The target is a helix-turn-helix protein from Bacteroidota, or possibly one domain of it. The site spans helical surfaces and adjoining loops, where hydrophobic side chains lie beside charged ones.

Target sequence: MTILEIGDVMRKRRESLHLKQEDLSEMSGVGIKTIHLIEKGEGNPSYETLIKLFTILGMELIAKIKTIN

The starting binder is a 124-residue nanobody (VHH): EVQLLESGGGEVQPGGSLRLSCAASGFTLSDYPMSWYRQAPGKQREWVSTITLSGSTKYAESVKGRFTISRDNAKNTLYLQMSSLRAEDTAVYYCAKGGVYSRGGRLERPPDYWGQGTLVTVKP

Backbone model:
């Protein structure tokens, strides 16, 4: 999953919860500029930053072993 | 295992004060939105207050100015300081992990876990 894909999923989930980026920033403690960049598929967010955002959005990070082949 | 243990409920005269506590185990309390809810006999459970990850606080209009939510991260404990108590505040009070509200006050994502509750009775 690329940073561009993570940003897109985050934005769609946030919008489905009727939250503005400001609301997510307040709830997560992550700066609004950081949220904006992540949702644009830019930036290099730390694991801690992503977990703070995902906790508010009801999302989780999963590492999967590829099953191709 | 996630556990939420409320305490501090009891009987109080109108105008009195109580402090409710909620000891959390199995997770770090400051990593989640934390809320208080209450349920009066025969009524639906209603939201009282929330503290967010950033430490911002929000209150239901019926308790604003009278109740204060806070947390002690070192003790992994959530608090609700209640003052100017009224008969209408009589309810079982629940600590809750999670819950996300929109700007309009709508519950967009419900809490993941609830405590057993602690009874607050304000005498008539």

All structures and binding effects are computed, and none is measured. Residues are numbered sequentially along each chain, without an antibody numbering scheme. Each design is compared with the template, meaning the best design up to that point.

## Design 1: L53S

L53S, in CDR2, is predicted to impair binding. Serine replaces a branched hydrophobic side chain with a small polar one. Neither the starting binder nor this variant can be placed reliably on the target, so no particular contact accounts for the loss. Leu53 stays.

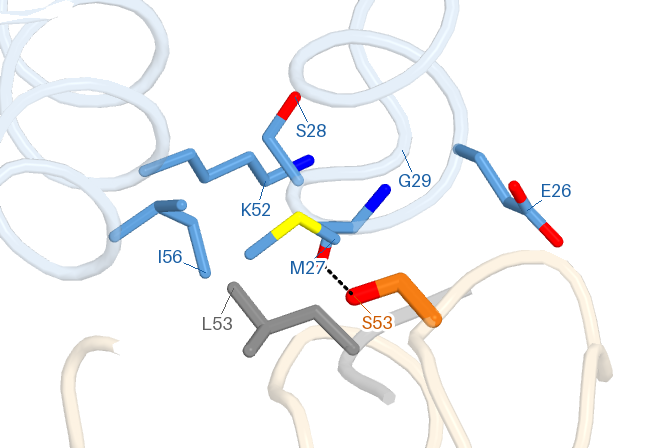
L53S, with the old side chain in gray, the new one in orange, and target residues including Met27, Ser28 and Ile56 in blue. Throughout, dashed lines are the polar contacts of just the one model drawn; the text follows the consensus of the predictions, so the two can differ.

## Design 2: K58Y

The K58Y variant is modelled as a worse binder than the template. The mutation exchanges a flexible, positively charged CDR2 side chain for a neutral aromatic ring. The binding geometry is uncertain with either residue, which leaves the cause open, and Lys58 is retained.

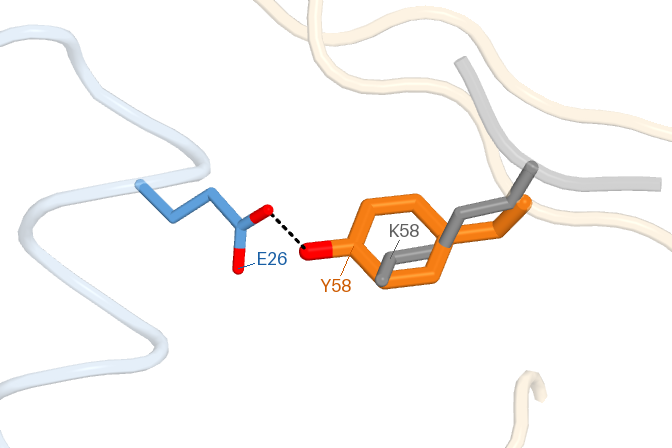
K58Y, shown with target Glu26.

## Design 3: L53P

The L53P variant is a weaker predicted binder than the template. Proline restricts the CDR2 backbone and removes an amide hydrogen, but there is again no dependable complex to inspect. Since serine also fares worse, the size or hydrophobicity of leucine may matter here.

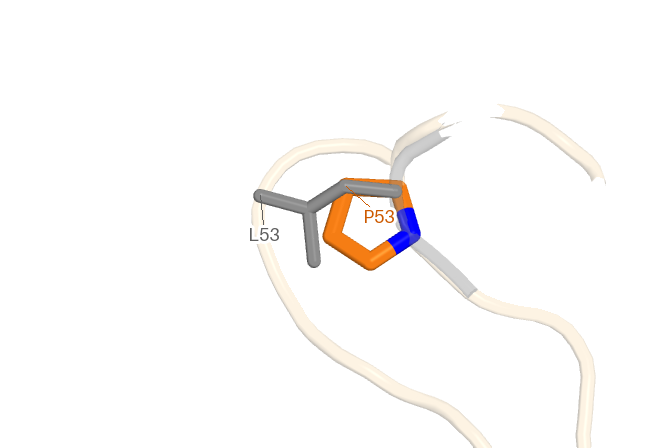
L53P, with the old binder laid onto the new pose and no target residue close enough to be drawn.

## Design 4: E108L

E108L, in CDR3, is expected to leave the binder holding the target more tightly. The complex, previously uncertain, now has a well-defined arrangement in which Leu108 rests against target His18 and Leu19. A nonpolar side chain plausibly suits this patch better than glutamate, whose charge is costly to remove from water. E108L is carried forward.

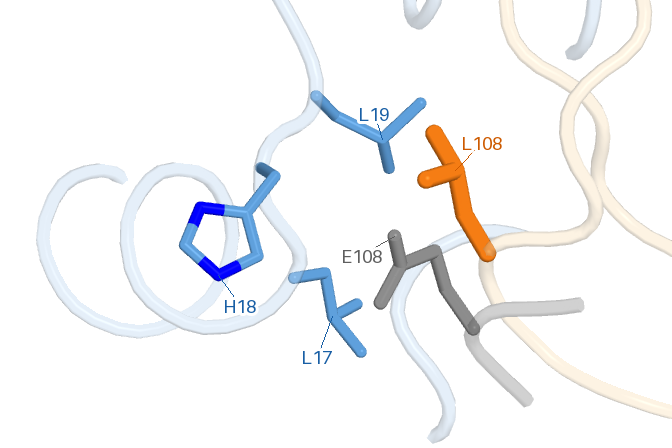
E108L beside target Leu17, His18 and Leu19.

## Design 5: R103H

R103H, in CDR3, reduces computed binding. In the template, Arg103 lies against target Glu22 and makes a backbone hydrogen bond to target Asp23. With histidine, the binder's placement becomes uncertain. Histidine is shorter and mostly neutral, so it probably complements this acidic stretch less well. The mutation is not kept.

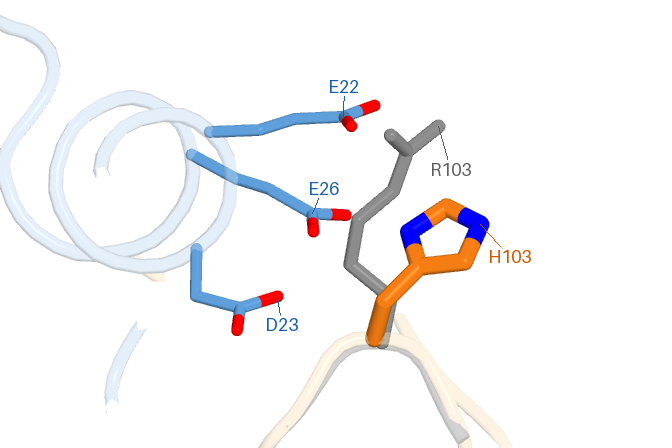
R103H with target Glu22, Asp23 and Glu26.

## Design 6: P33S

Against this target, the P33S variant is predicted to be a far worse binder than the template. Pro33, in CDR1, contacts target Met27 and Ile56, whereas the serine variant has no reliable binding geometry. Proline offers both a nonpolar ring and a constrained backbone, and losing either could explain the drop. Pro33 stays.

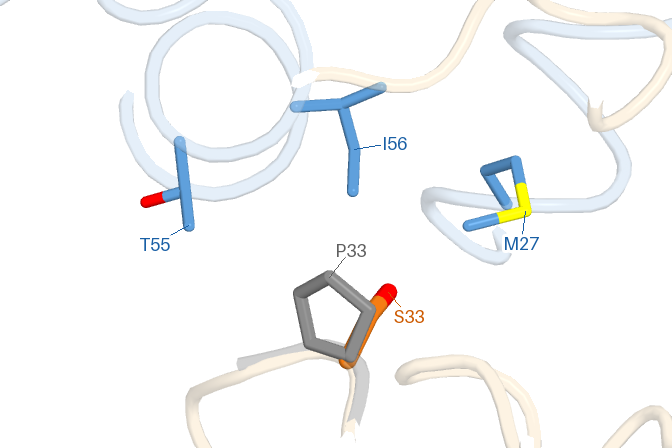
P33S, with the variant laid onto the earlier design's pose, near target Met27, Thr55 and Ile56.

## Design 7: Y32N

The Y32N variant differs little from the template in modelled binding. Tyr32, in CDR1, leans on target Thr55, which the smaller asparagine only grazes. The ring's contact therefore appears to contribute little, in contrast to the sensitivity of the neighboring binder residue Pro33. The template keeps Tyr32.

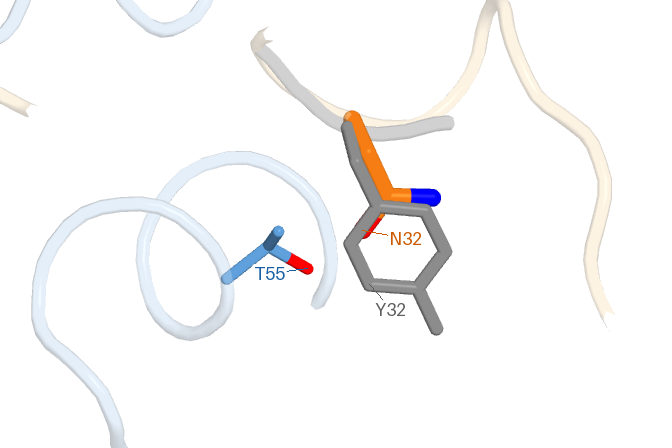
Y32N next to target Thr55.

## Design 8: S102R

S102R, in CDR3, is expected to leave the binder attached much less tightly. Ser102 makes only marginal contact with target Asp23, and with arginine the complex is no longer well defined. A positive charge near an aspartate might seem attractive, but the long side chain may not fit or may reshape the loop. Ser102 is retained.

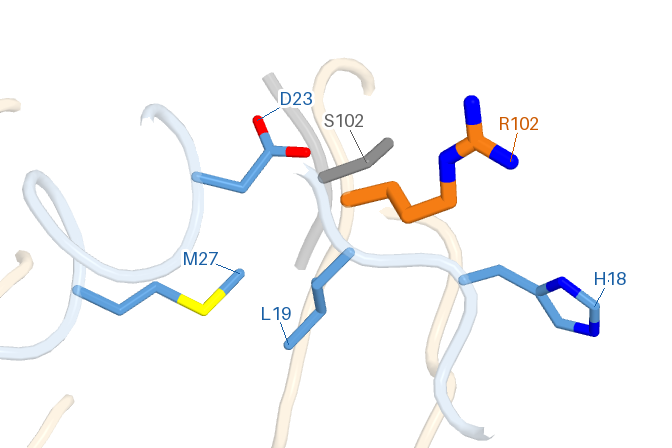
S102R with target His18, Leu19, Asp23 and Met27.

## Design 9: T50V

T50V, in CDR2, improves predicted binding. Threonine and valine both just brush target Met27, and elsewhere binder Arg109 loses its packing against target Gly58, so the contacts do not explain the gain. Valine keeps the shape of threonine while replacing its hydroxyl with a methyl group, which may suit a position near methionine. T50V joins E108L in the template.

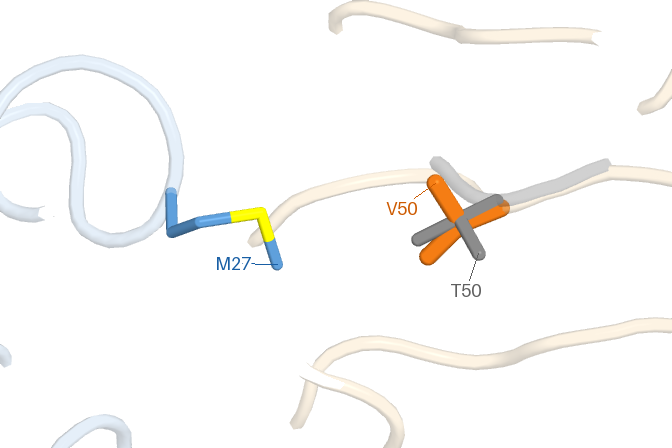
T50V beside target Met27.

## Design 10: Y101W

The Y101W variant is computed to be a much worse binder than the template. Tyr101, in CDR3, has only glancing contact with target Asp23 and Met27, yet the tryptophan variant cannot be positioned with confidence. The larger ring may crowd the interface or disturb the loop, although the contacts do not establish this. Tyr101 stays.

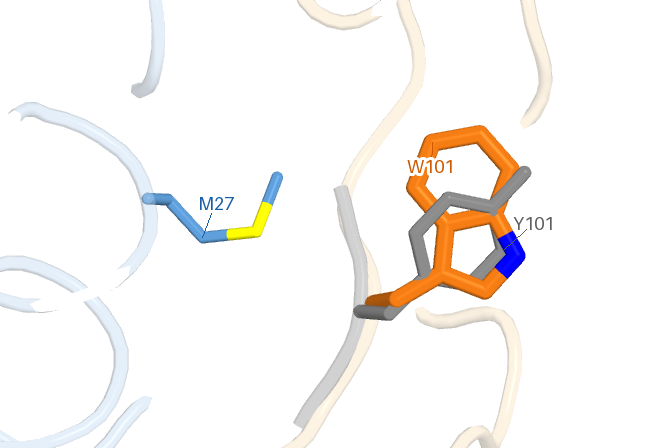
Y101W near target Met27.

## Design 11: R103F

The R103F variant is a far weaker predicted binder than the template. Here Arg103 packs against target Asp23 and forms a backbone hydrogen bond to it, while phenylalanine leaves the binding geometry unresolved. Together with R103H, this suggests that a ring is a poor substitute for a flexible, positively charged side chain beside the acidic helix. Arg103 is retained.

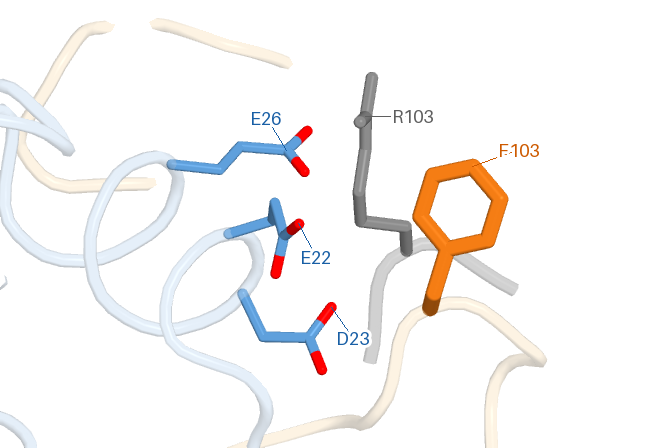
R103F with target Glu22, Asp23 and Glu26.

## Design 12: T52Y

T52Y, in CDR2, is expected to make the binder hold the target much more tightly. Both threonine and tyrosine pack against target Met27, but the surrounding contacts change. Binder Ser54 gains hydrogen bonds to the backbone of target Met27, through both its side chain and its own backbone. Binder Leu53 trades packing against target Ser28 for target Thr55, and binder Pro33 loses its packing against target Met27 and Ile56.

The larger ring seems to reseat the binder so that CDR2 pairs more closely with the end of the target helix. T52Y is carried forward.

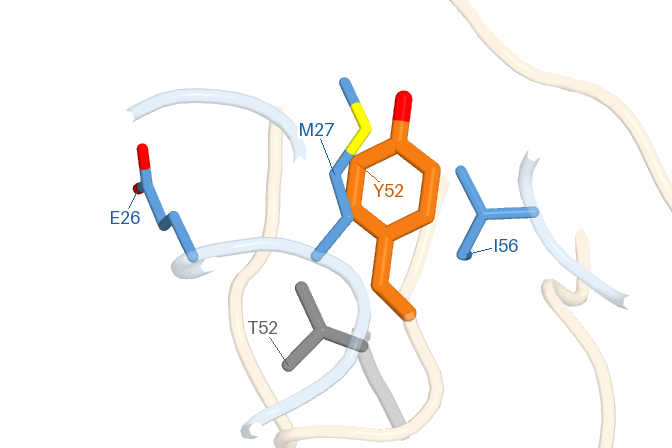
T52Y with target Glu26, Met27 and Ile56.

## Design 13: Y32N

Y32N, now made on the template containing Tyr52, leaves predicted binding about where it was. As before, tyrosine rests on target Thr55 and asparagine scarcely reaches it. This CDR1 contact appears dispensable in both backgrounds, and the template is unchanged.

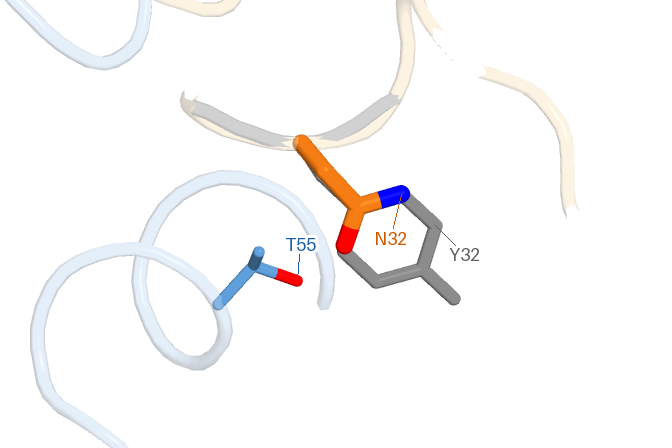
Y32N shown with target Thr55.

## Design 14: Y52V

The Y52V variant is modelled as a far worse binder than the template. Valine still contacts target Met27, but binder Ser54 loses its hydrogen bonds to that residue's backbone, and binder Leu53 shifts from target Thr55 back to Ser28. Added packing of binder Pro33 against target Ile56, and of binder Leu108 against target Leu17, does not compensate.

Valine resembles the original threonine in shape and largely reverses the rearrangement seen with T52Y. The position thus seems to need the bulk or ring of tyrosine, with hydrophobicity alone being insufficient. Tyr52 stays.

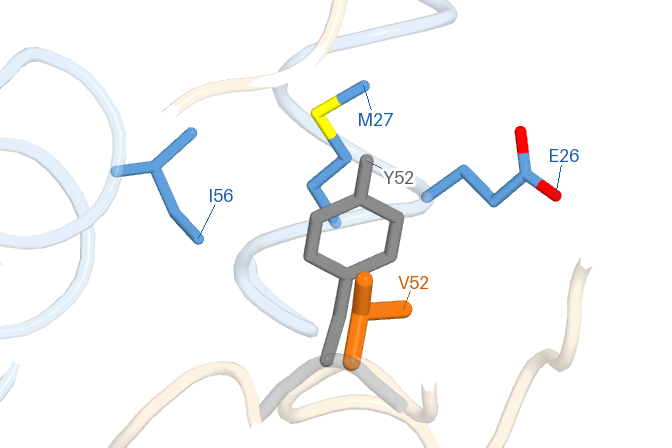
Y52V with target Glu26, Met27 and Ile56.

## Design 15: Y32L

The Y32L variant is about level with the template in computed binding. Leucine keeps only a trace of tyrosine's contact with target Thr55, while binder Leu53 gains packing against target Ile56. Aromatic, polar and aliphatic residues all perform similarly at binder position 32, which suggests a tolerant position. Tyr32 is retained.

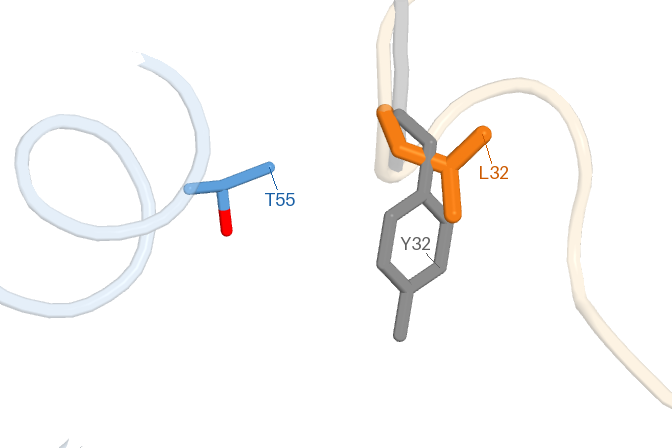
Y32L next to target Thr55.

## Design 16: S56N

S56N, in CDR2, is expected to leave the binder attached about as tightly as before. Ser56 packs against target Glu26 and hydrogen bonds to it, whereas asparagine makes only slight contact. The bond may bring little net benefit, since water can also satisfy such polar groups. The template keeps Ser56.

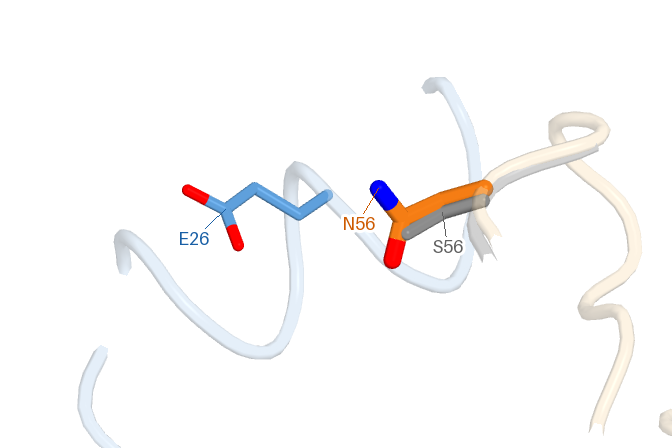
S56N beside target Glu26.

## Design 17: R109Y

R109Y, in CDR3, impairs predicted binding. In the current template, Arg109 lies along target Leu17, Leu57 and Gly58 and hydrogen bonds to the backbone of target Thr55, although it also approaches the positive charge of target Arg13. Tyrosine removes that like-charge pairing but keeps only the Gly58 contact. The lost packing and hydrogen bond apparently outweigh any relief from repulsion, and Arg109 stays.

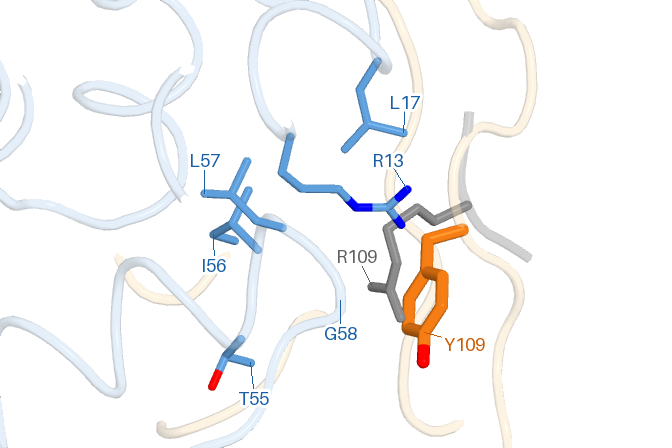
R109Y with target Arg13, Leu17, Thr55, Ile56, Leu57 and Gly58.

## The resulting design

The best design overall is Design 12, which combines T50V, T52Y and E108L. It is predicted to bind far better than the starting nanobody, and its interface is modelled with confidence.

Final sequence: EVQLLESGGGEVQPGGSLRLSCAASGFTLSDYPMSWYRQAPGKQREWVSVIYLSGSTKYAESVKGRFTISRDNAKNTLYLQMSSLRAEDTAVYYCAKGGVYSRGGRLLRPPDYWGQGTLVTVKP

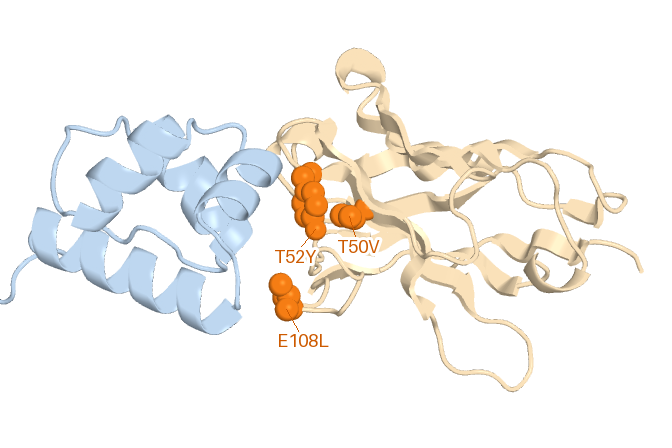
The whole final complex, with the target in pale blue, the binder in pale orange, and the side chains that differ from the start as orange spheres.

## What the target wants

The predictions favor a binder that surrounds target Met27 and hydrogen bonds to the adjacent backbone. In CDR2, this calls for tyrosine at position 52 over the small, branched threonine or valine, and for valine over threonine at position 50. Binder Leu53 packs against target Lys52 and Thr55 and pairs with the backbone of target Met27, while binder Ser54 bonds to the backbone of target Glu26 and Met27. Binder Val100, which is not varied, adds nonpolar contact with target Met27 and Ile56.

In CDR3, the predictions favor leucine over glutamate at position 108, facing target Leu19. They also favor arginine at position 103, which forms a salt bridge with target Asp23 in the final model, and at position 109, where its long side chain supplies both packing and a hydrogen bond.

The changes to avoid, on these predictions, are rings in place of either arginine, serine or proline at binder position 53, serine at 33 and tyrosine at 58. Enlarging binder Tyr101 to tryptophan or Ser102 to arginine is strongly disfavored, even though both make little direct contact. Binder positions 32 and 56 touch the target but tolerate the substitutions tried, with little change in predicted binding.